Client: The target is a protease inhibitor I42 family protein from Pseudomonadota.

Target sequence: MLIVSVGVPFDVPLNSTPTTGYLWELPSSPVGVELLGSDFKQGPAAAMGDGGTQVFHLRANTSGSYKLNFQLKRRWESTPIETMEVEVKTRN

Starting nanobody, numbered sequentially along the chain: EVQLVESGGGLVQPGGSLRLSCAASGFAFDEYSMSWVRQAPGKGLEWVATIFLSGSISDYVDSVKGRFTISRDNAKKSLYLQMNSLRAEDTAVYYCAKGAGYGGDFESRGQGTLVTVSS

Consultant: Every structure and binding outcome here is a prediction from a modelled interface, not a measurement.

Client: What happens on mutating the binder's tyrosine 102 to threonine, in CDR3?

Consultant: The modelled interface improves greatly, making this the running best. Tyr102 only grazes target Ile3, Val4, Ser5 and Phe10, and Thr102 is similarly loose against target Leu2, Ile3, Phe10 and Asp11. The smaller residue may let the loop settle, since the binder's Gly104 backbone now hydrogen-bonds to target Arg91.

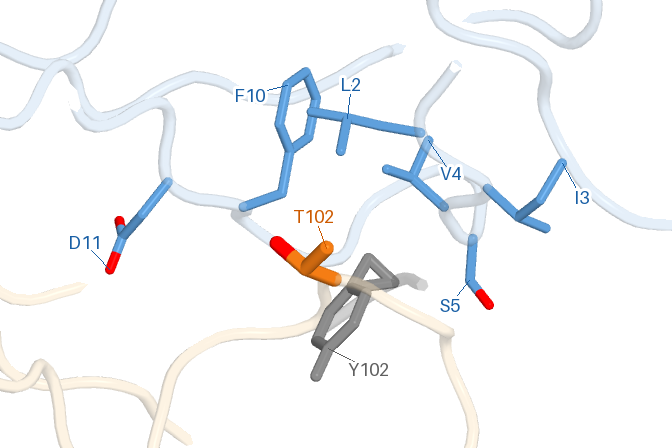
Tyrosine 102 (gray) to threonine (orange), with target residues including Leu2, Ile3, Phe10 and Asp11 in blue. Each close-up shows one of several predicted models, with close polar atoms joined by dashes; the text counts only contacts that most of the models share.

Client: And phenylalanine 106 to tyrosine, further along CDR3?

Consultant: This candidate is predicted to bind worse. Phe106 rests against target Val8, which tyrosine hardly reaches, and the bond from binder Gly104 to target Arg91 disappears. A hydroxyl seems ill suited to this nonpolar contact.

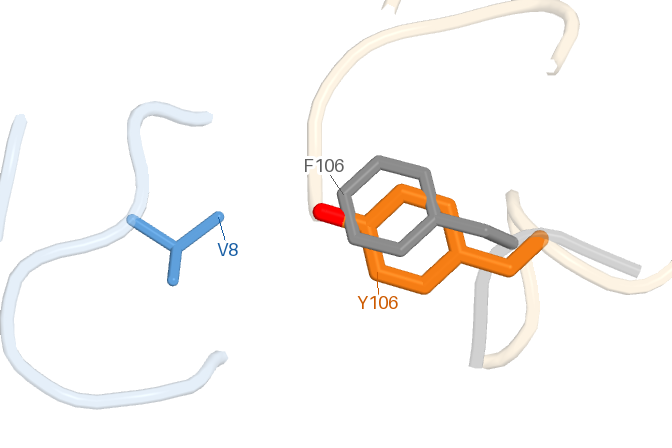
Phenylalanine 106 to tyrosine, beside target Val8.

Client: How about glycine 103 to threonine, in the same loop?

Consultant: The predicted effect is negative. Threonine keeps glycine's backbone pairing with target Ile3, adds a side-chain hydrogen bond there and still bonds to target Arg91. However, binder Gly104 loses its own bond to that arginine, so glycine's flexibility may matter more than the added contact.

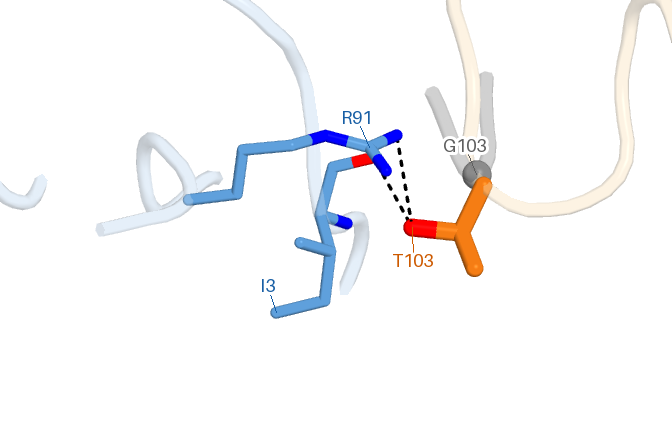
Glycine 103 to threonine, with target Ile3 and Arg91.

Client: What does alanine 100 to tyrosine do in CDR3?

Consultant: The modelled interface deteriorates sharply. Ala100 nestles against target Phe10, whereas tyrosine merely brushes target Asp11, and binder Gly101 loses its backbone bond to target Pro9. The ring is probably too large for the space.

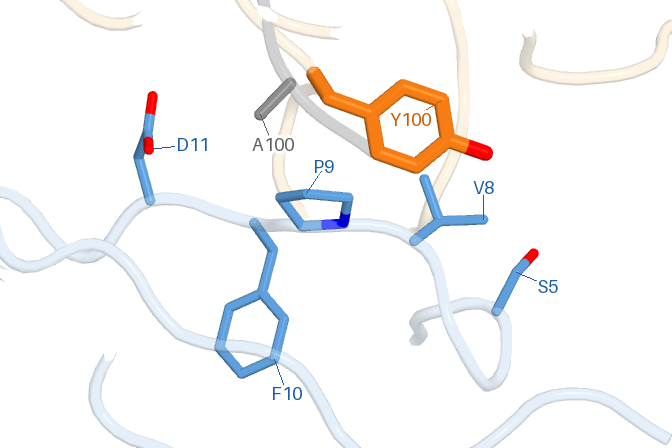
Alanine 100 to tyrosine, near target Pro9, Phe10 and Asp11.

Client: Next door, what about glycine 101 to lysine?

Consultant: It outperforms in silico and becomes the running best. The local contacts don't explain why: glycine's backbone bond to target Pro9 goes, and lysine sits near the like-charged target Lys41. A shifted pose may compensate, as binder Ile57 now meets target Gly37 and binder Asp59 meets target Pro9 and Leu36, although CDR3 gives up contacts with target Phe10 and Ile3.

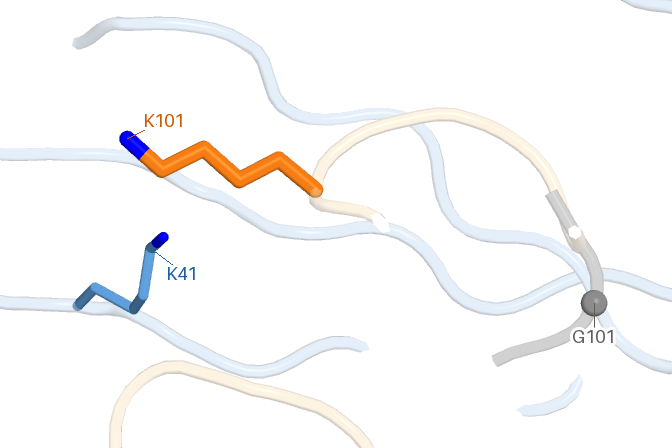
Glycine 101 to lysine near target Lys41, with the old binder laid onto the new pose.

Client: In CDR2, how does leucine 53 to serine fare?

Consultant: It is predicted to be harmful. Leu53 lies against target Asp39 and Lys41, with a backbone hydrogen bond to the aspartate. Serine keeps only a faint touch on that aspartate, and is probably too short to cover this strand.

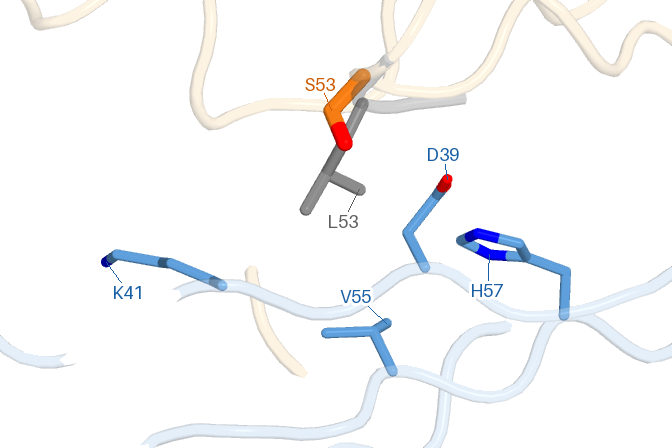
Leucine 53 to serine, with target Asp39, Lys41, Val55 and His57.

Client: Back in CDR3, what about threonine 102 to isoleucine?

Consultant: That candidate is predicted to bind far worse. In the running best, Thr102 fits against target Leu2 and Pro13, while isoleucine holds only the leucine. As with tyrosine, the side chain may be too big.

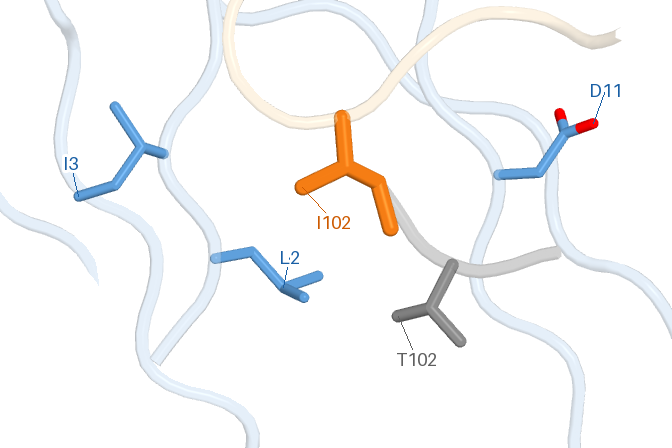
Threonine 102 to isoleucine near target Leu2, Ile3 and Asp11, with the old binder laid onto the new pose.

Client: And phenylalanine 52 to lysine, in CDR2?

Consultant: The predicted effect is strongly negative. Phe52 covers target Pro9, Leu36 and His57. The lysine candidate has no reliable placement, so its contacts are unknown, but a flexible, charged chain is presumably a poor substitute on this largely nonpolar patch.

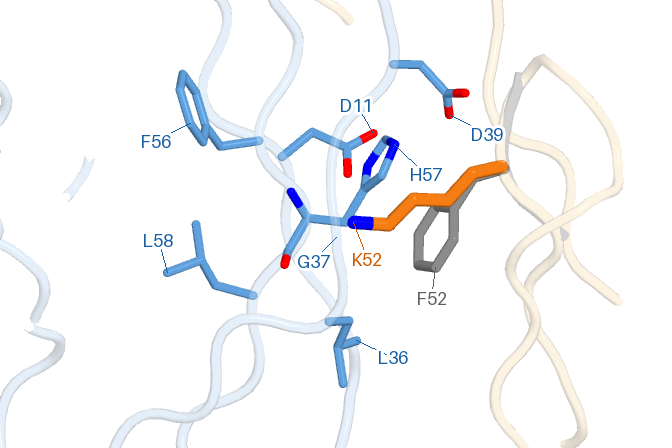
Phenylalanine 52 to lysine, laid onto the earlier pose, near target Asp11, Leu36, Asp39 and His57.

Client: What comes of serine 54 to aspartate, in that loop?

Consultant: It underperforms badly in silico. Ser54 hydrogen-bonds to target Asp39, and the mutant's docking is uncertain. Replacing a hydrogen-bond donor with a carboxylate probably sets negative charges against each other.

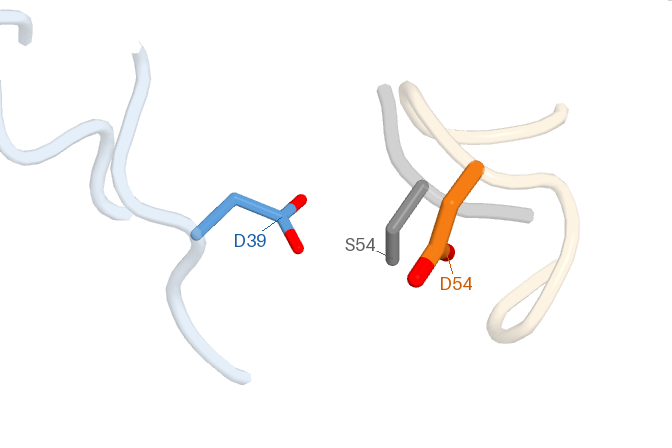
Serine 54 to aspartate, beside target Asp39.

Client: Suppose CDR2 takes leucine 53 to tyrosine together with serine 54 to arginine?

Consultant: The pair is predicted to be very harmful. The original residues both engage target Asp39, with leucine also against target Lys41, and the new ones cannot be placed with confidence. Crowding could outweigh arginine's complementary charge, but neither mutation can be blamed alone.

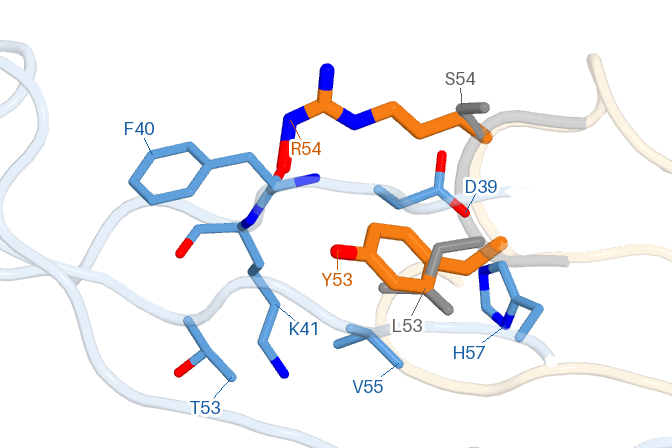
Leucine 53 to tyrosine and serine 54 to arginine, near target Asp39, Lys41 and Val55.

Client: How about glycine 104 to arginine, in CDR3?

Consultant: Predicted binding is much worse. Gly104 only skims target Pro9 and Phe10, and no trustworthy arrangement emerges with arginine. The loop may need glycine's small size or backbone freedom.

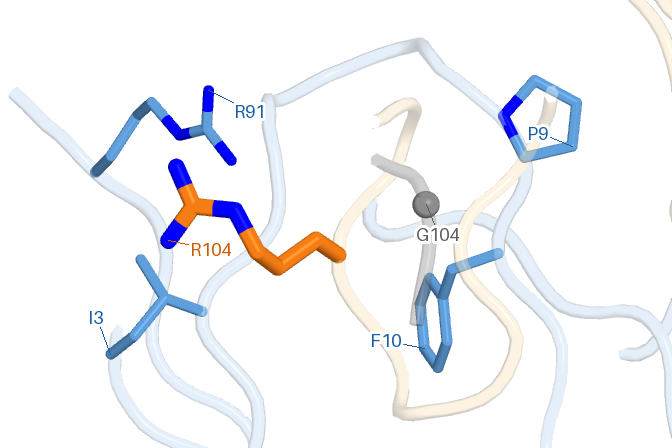
Glycine 104 to arginine, with target Ile3, Pro9, Phe10 and Arg91.

Client: What about serine 56 to arginine in CDR2, with glycine 99 to glutamine in CDR3?

Consultant: The modelled interface improves, and both join the running best. Ser56 scarcely reaches target Asp39, whereas arginine forms a salt bridge with it and hydrogen-bonds to the target's Ser38 backbone. Gly99 has no lasting contact, while glutamine bonds to target Asp11. Target Lys41 loses its contact with binder Leu53, but is also no longer close to binder Lys101. Both mutations offer donors to acidic groups, and their contributions cannot be separated.

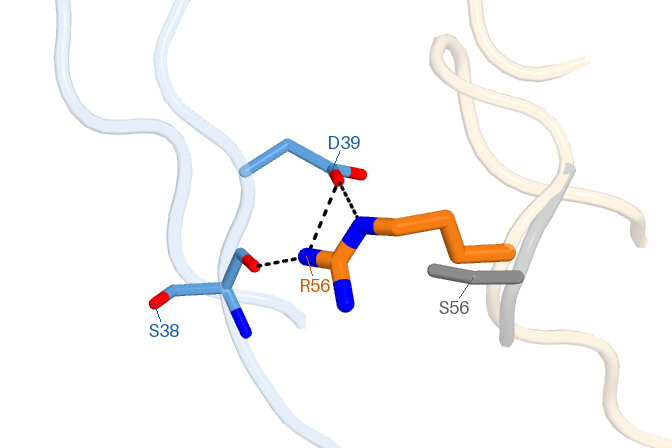
Serine 56 to arginine, with target Ser38 and Asp39.

Client: And threonine 102 to valine, in CDR3?

Consultant: It is predicted to be harmless, with no real gain, so the running best keeps threonine. Both side chains sit against target Leu2 and Pro13. Since they are nearly the same shape, and tyrosine and isoleucine fare far worse, size seems to matter more than the hydroxyl.

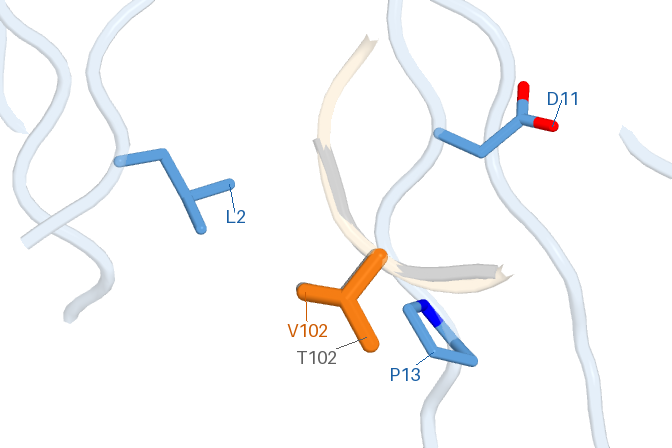
Threonine 102 to valine, with target Leu2, Asp11 and Pro13.

Client: In CDR2, what follows from phenylalanine 52 to leucine plus aspartate 59 to serine?

Consultant: This candidate underperforms in silico. Leu52 keeps target His57 but trades target Pro9 and Leu36 for Ser38 and Asp39. Ser59 hydrogen-bonds to target His57, giving up aspartate's packing and its salt bridge to target Arg59. Binder Arg56 also loses its bonds. The missing salt bridges may explain the decline, though neither mutation is isolated.

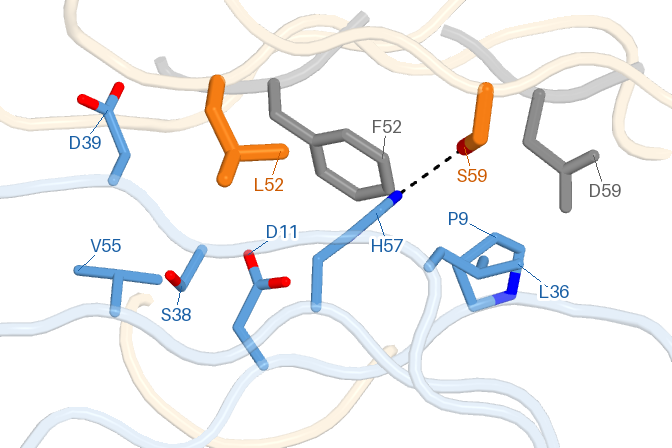
Phenylalanine 52 to leucine and aspartate 59 to serine, near target Pro9, Leu36, Asp39 and His57.

Client: What about aspartate 30 to tyrosine in CDR1, with glycine 103 to aspartate in CDR3?

Consultant: The modelled interface deteriorates severely. Asp30 lightly touches target Lys41, and tyrosine finds no stable partner. Gly103 by now pairs backbone to backbone with target Asp11, whereas aspartate only grazes target Leu2, Ile3, Val4 and Arg91. Binder Gln99 and Thr102 also lose target Asp11 and Leu2, respectively. A disturbed CDR3 is plausible, but either mutation could contribute.

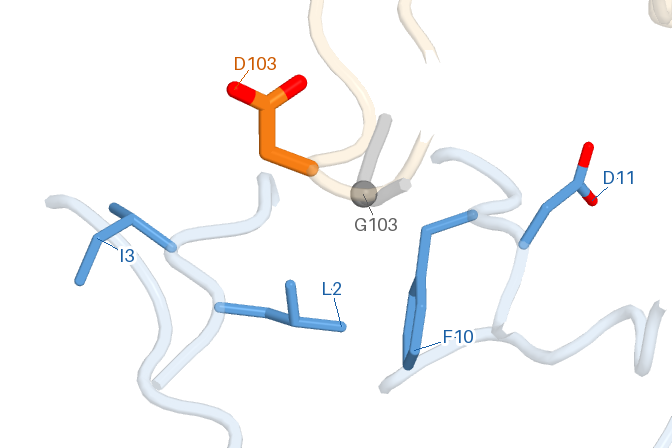
Glycine 103 to aspartate, with target Leu2, Ile3, Phe10 and Asp11.

Client: And serine 54 to tyrosine in CDR2, with lysine 101 to phenylalanine in CDR3?

Consultant: Together they are predicted to be highly harmful. Tyr54 leans on target Asp39 and bonds to the target's Phe40 backbone, losing serine's bond to the aspartate. Phe101 lies against target Pro13 and Val55, where lysine just brushes target Asp11 and Pro13. Binder Gln99 switches from target Asp11 to the Pro9 backbone. The added packing apparently cannot replace the bonds to these acidic groups, though each mutation's share is unknown.

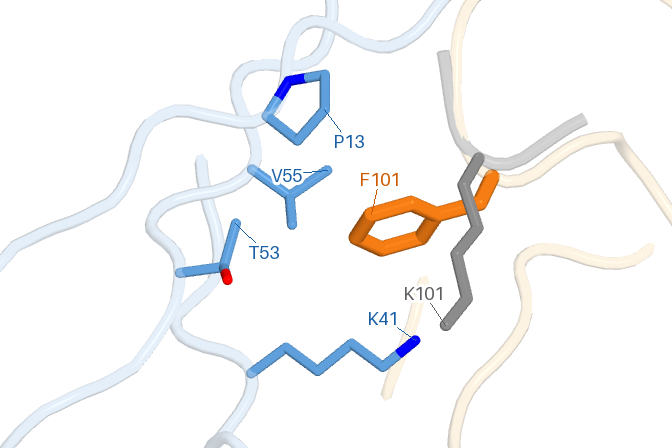
Lysine 101 to phenylalanine, with target Pro13, Lys41, Thr53 and Val55.

Client: Which candidate is best overall?

Consultant: The one combining tyrosine 102 to threonine, glycine 101 to lysine, serine 56 to arginine and glycine 99 to glutamine. It is predicted to bind far better than the start, with a confidently modelled interface.

Its sequence: EVQLVESGGGLVQPGGSLRLSCAASGFAFDEYSMSWVRQAPGKGLEWVATIFLSGRISDYVDSVKGRFTISRDNAKKSLYLQMNSLRAEDTAVYYCAKQAKTGGDFESRGQGTLVTVSS

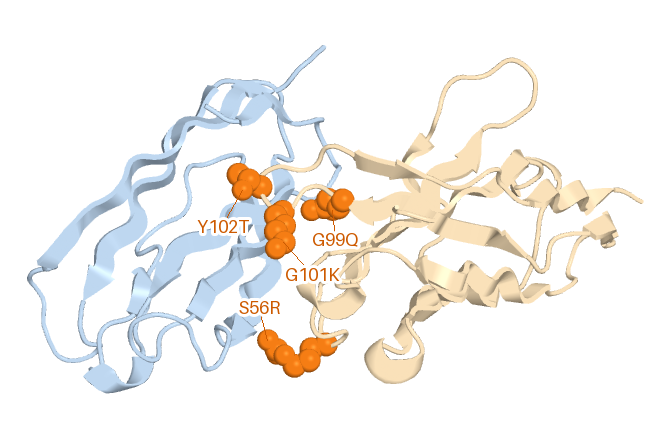
The whole final complex, with the target pale blue, the binder pale orange and side chains differing from the start as orange spheres.

Client: So what does this target want from a binder?

Consultant: The predictions favor nonpolar cover alongside polar partners for the target's charges. Binder Trp47 covers target Val8 and Pro9, binder Phe52 covers target Pro9, Leu36 and His57, and binder Leu53 lies on target Asp39 and Val55. Target Asp39 takes donors from binder Ser54 and Arg56, and target Asp11 from binder Ser33 and Gln99. Binder Asp59 and Asp105 pair with target Arg59 and Arg91, respectively.

In CDR3, they favor alanine at 100, lysine over glycine at 101, a compact threonine or valine at 102, glycines at 103 and 104, and phenylalanine over tyrosine at 106. They argue against bulk at the loop's small positions, lysine at binder position 52, shrinking 53 to serine, and an acid at 54 facing target Asp39.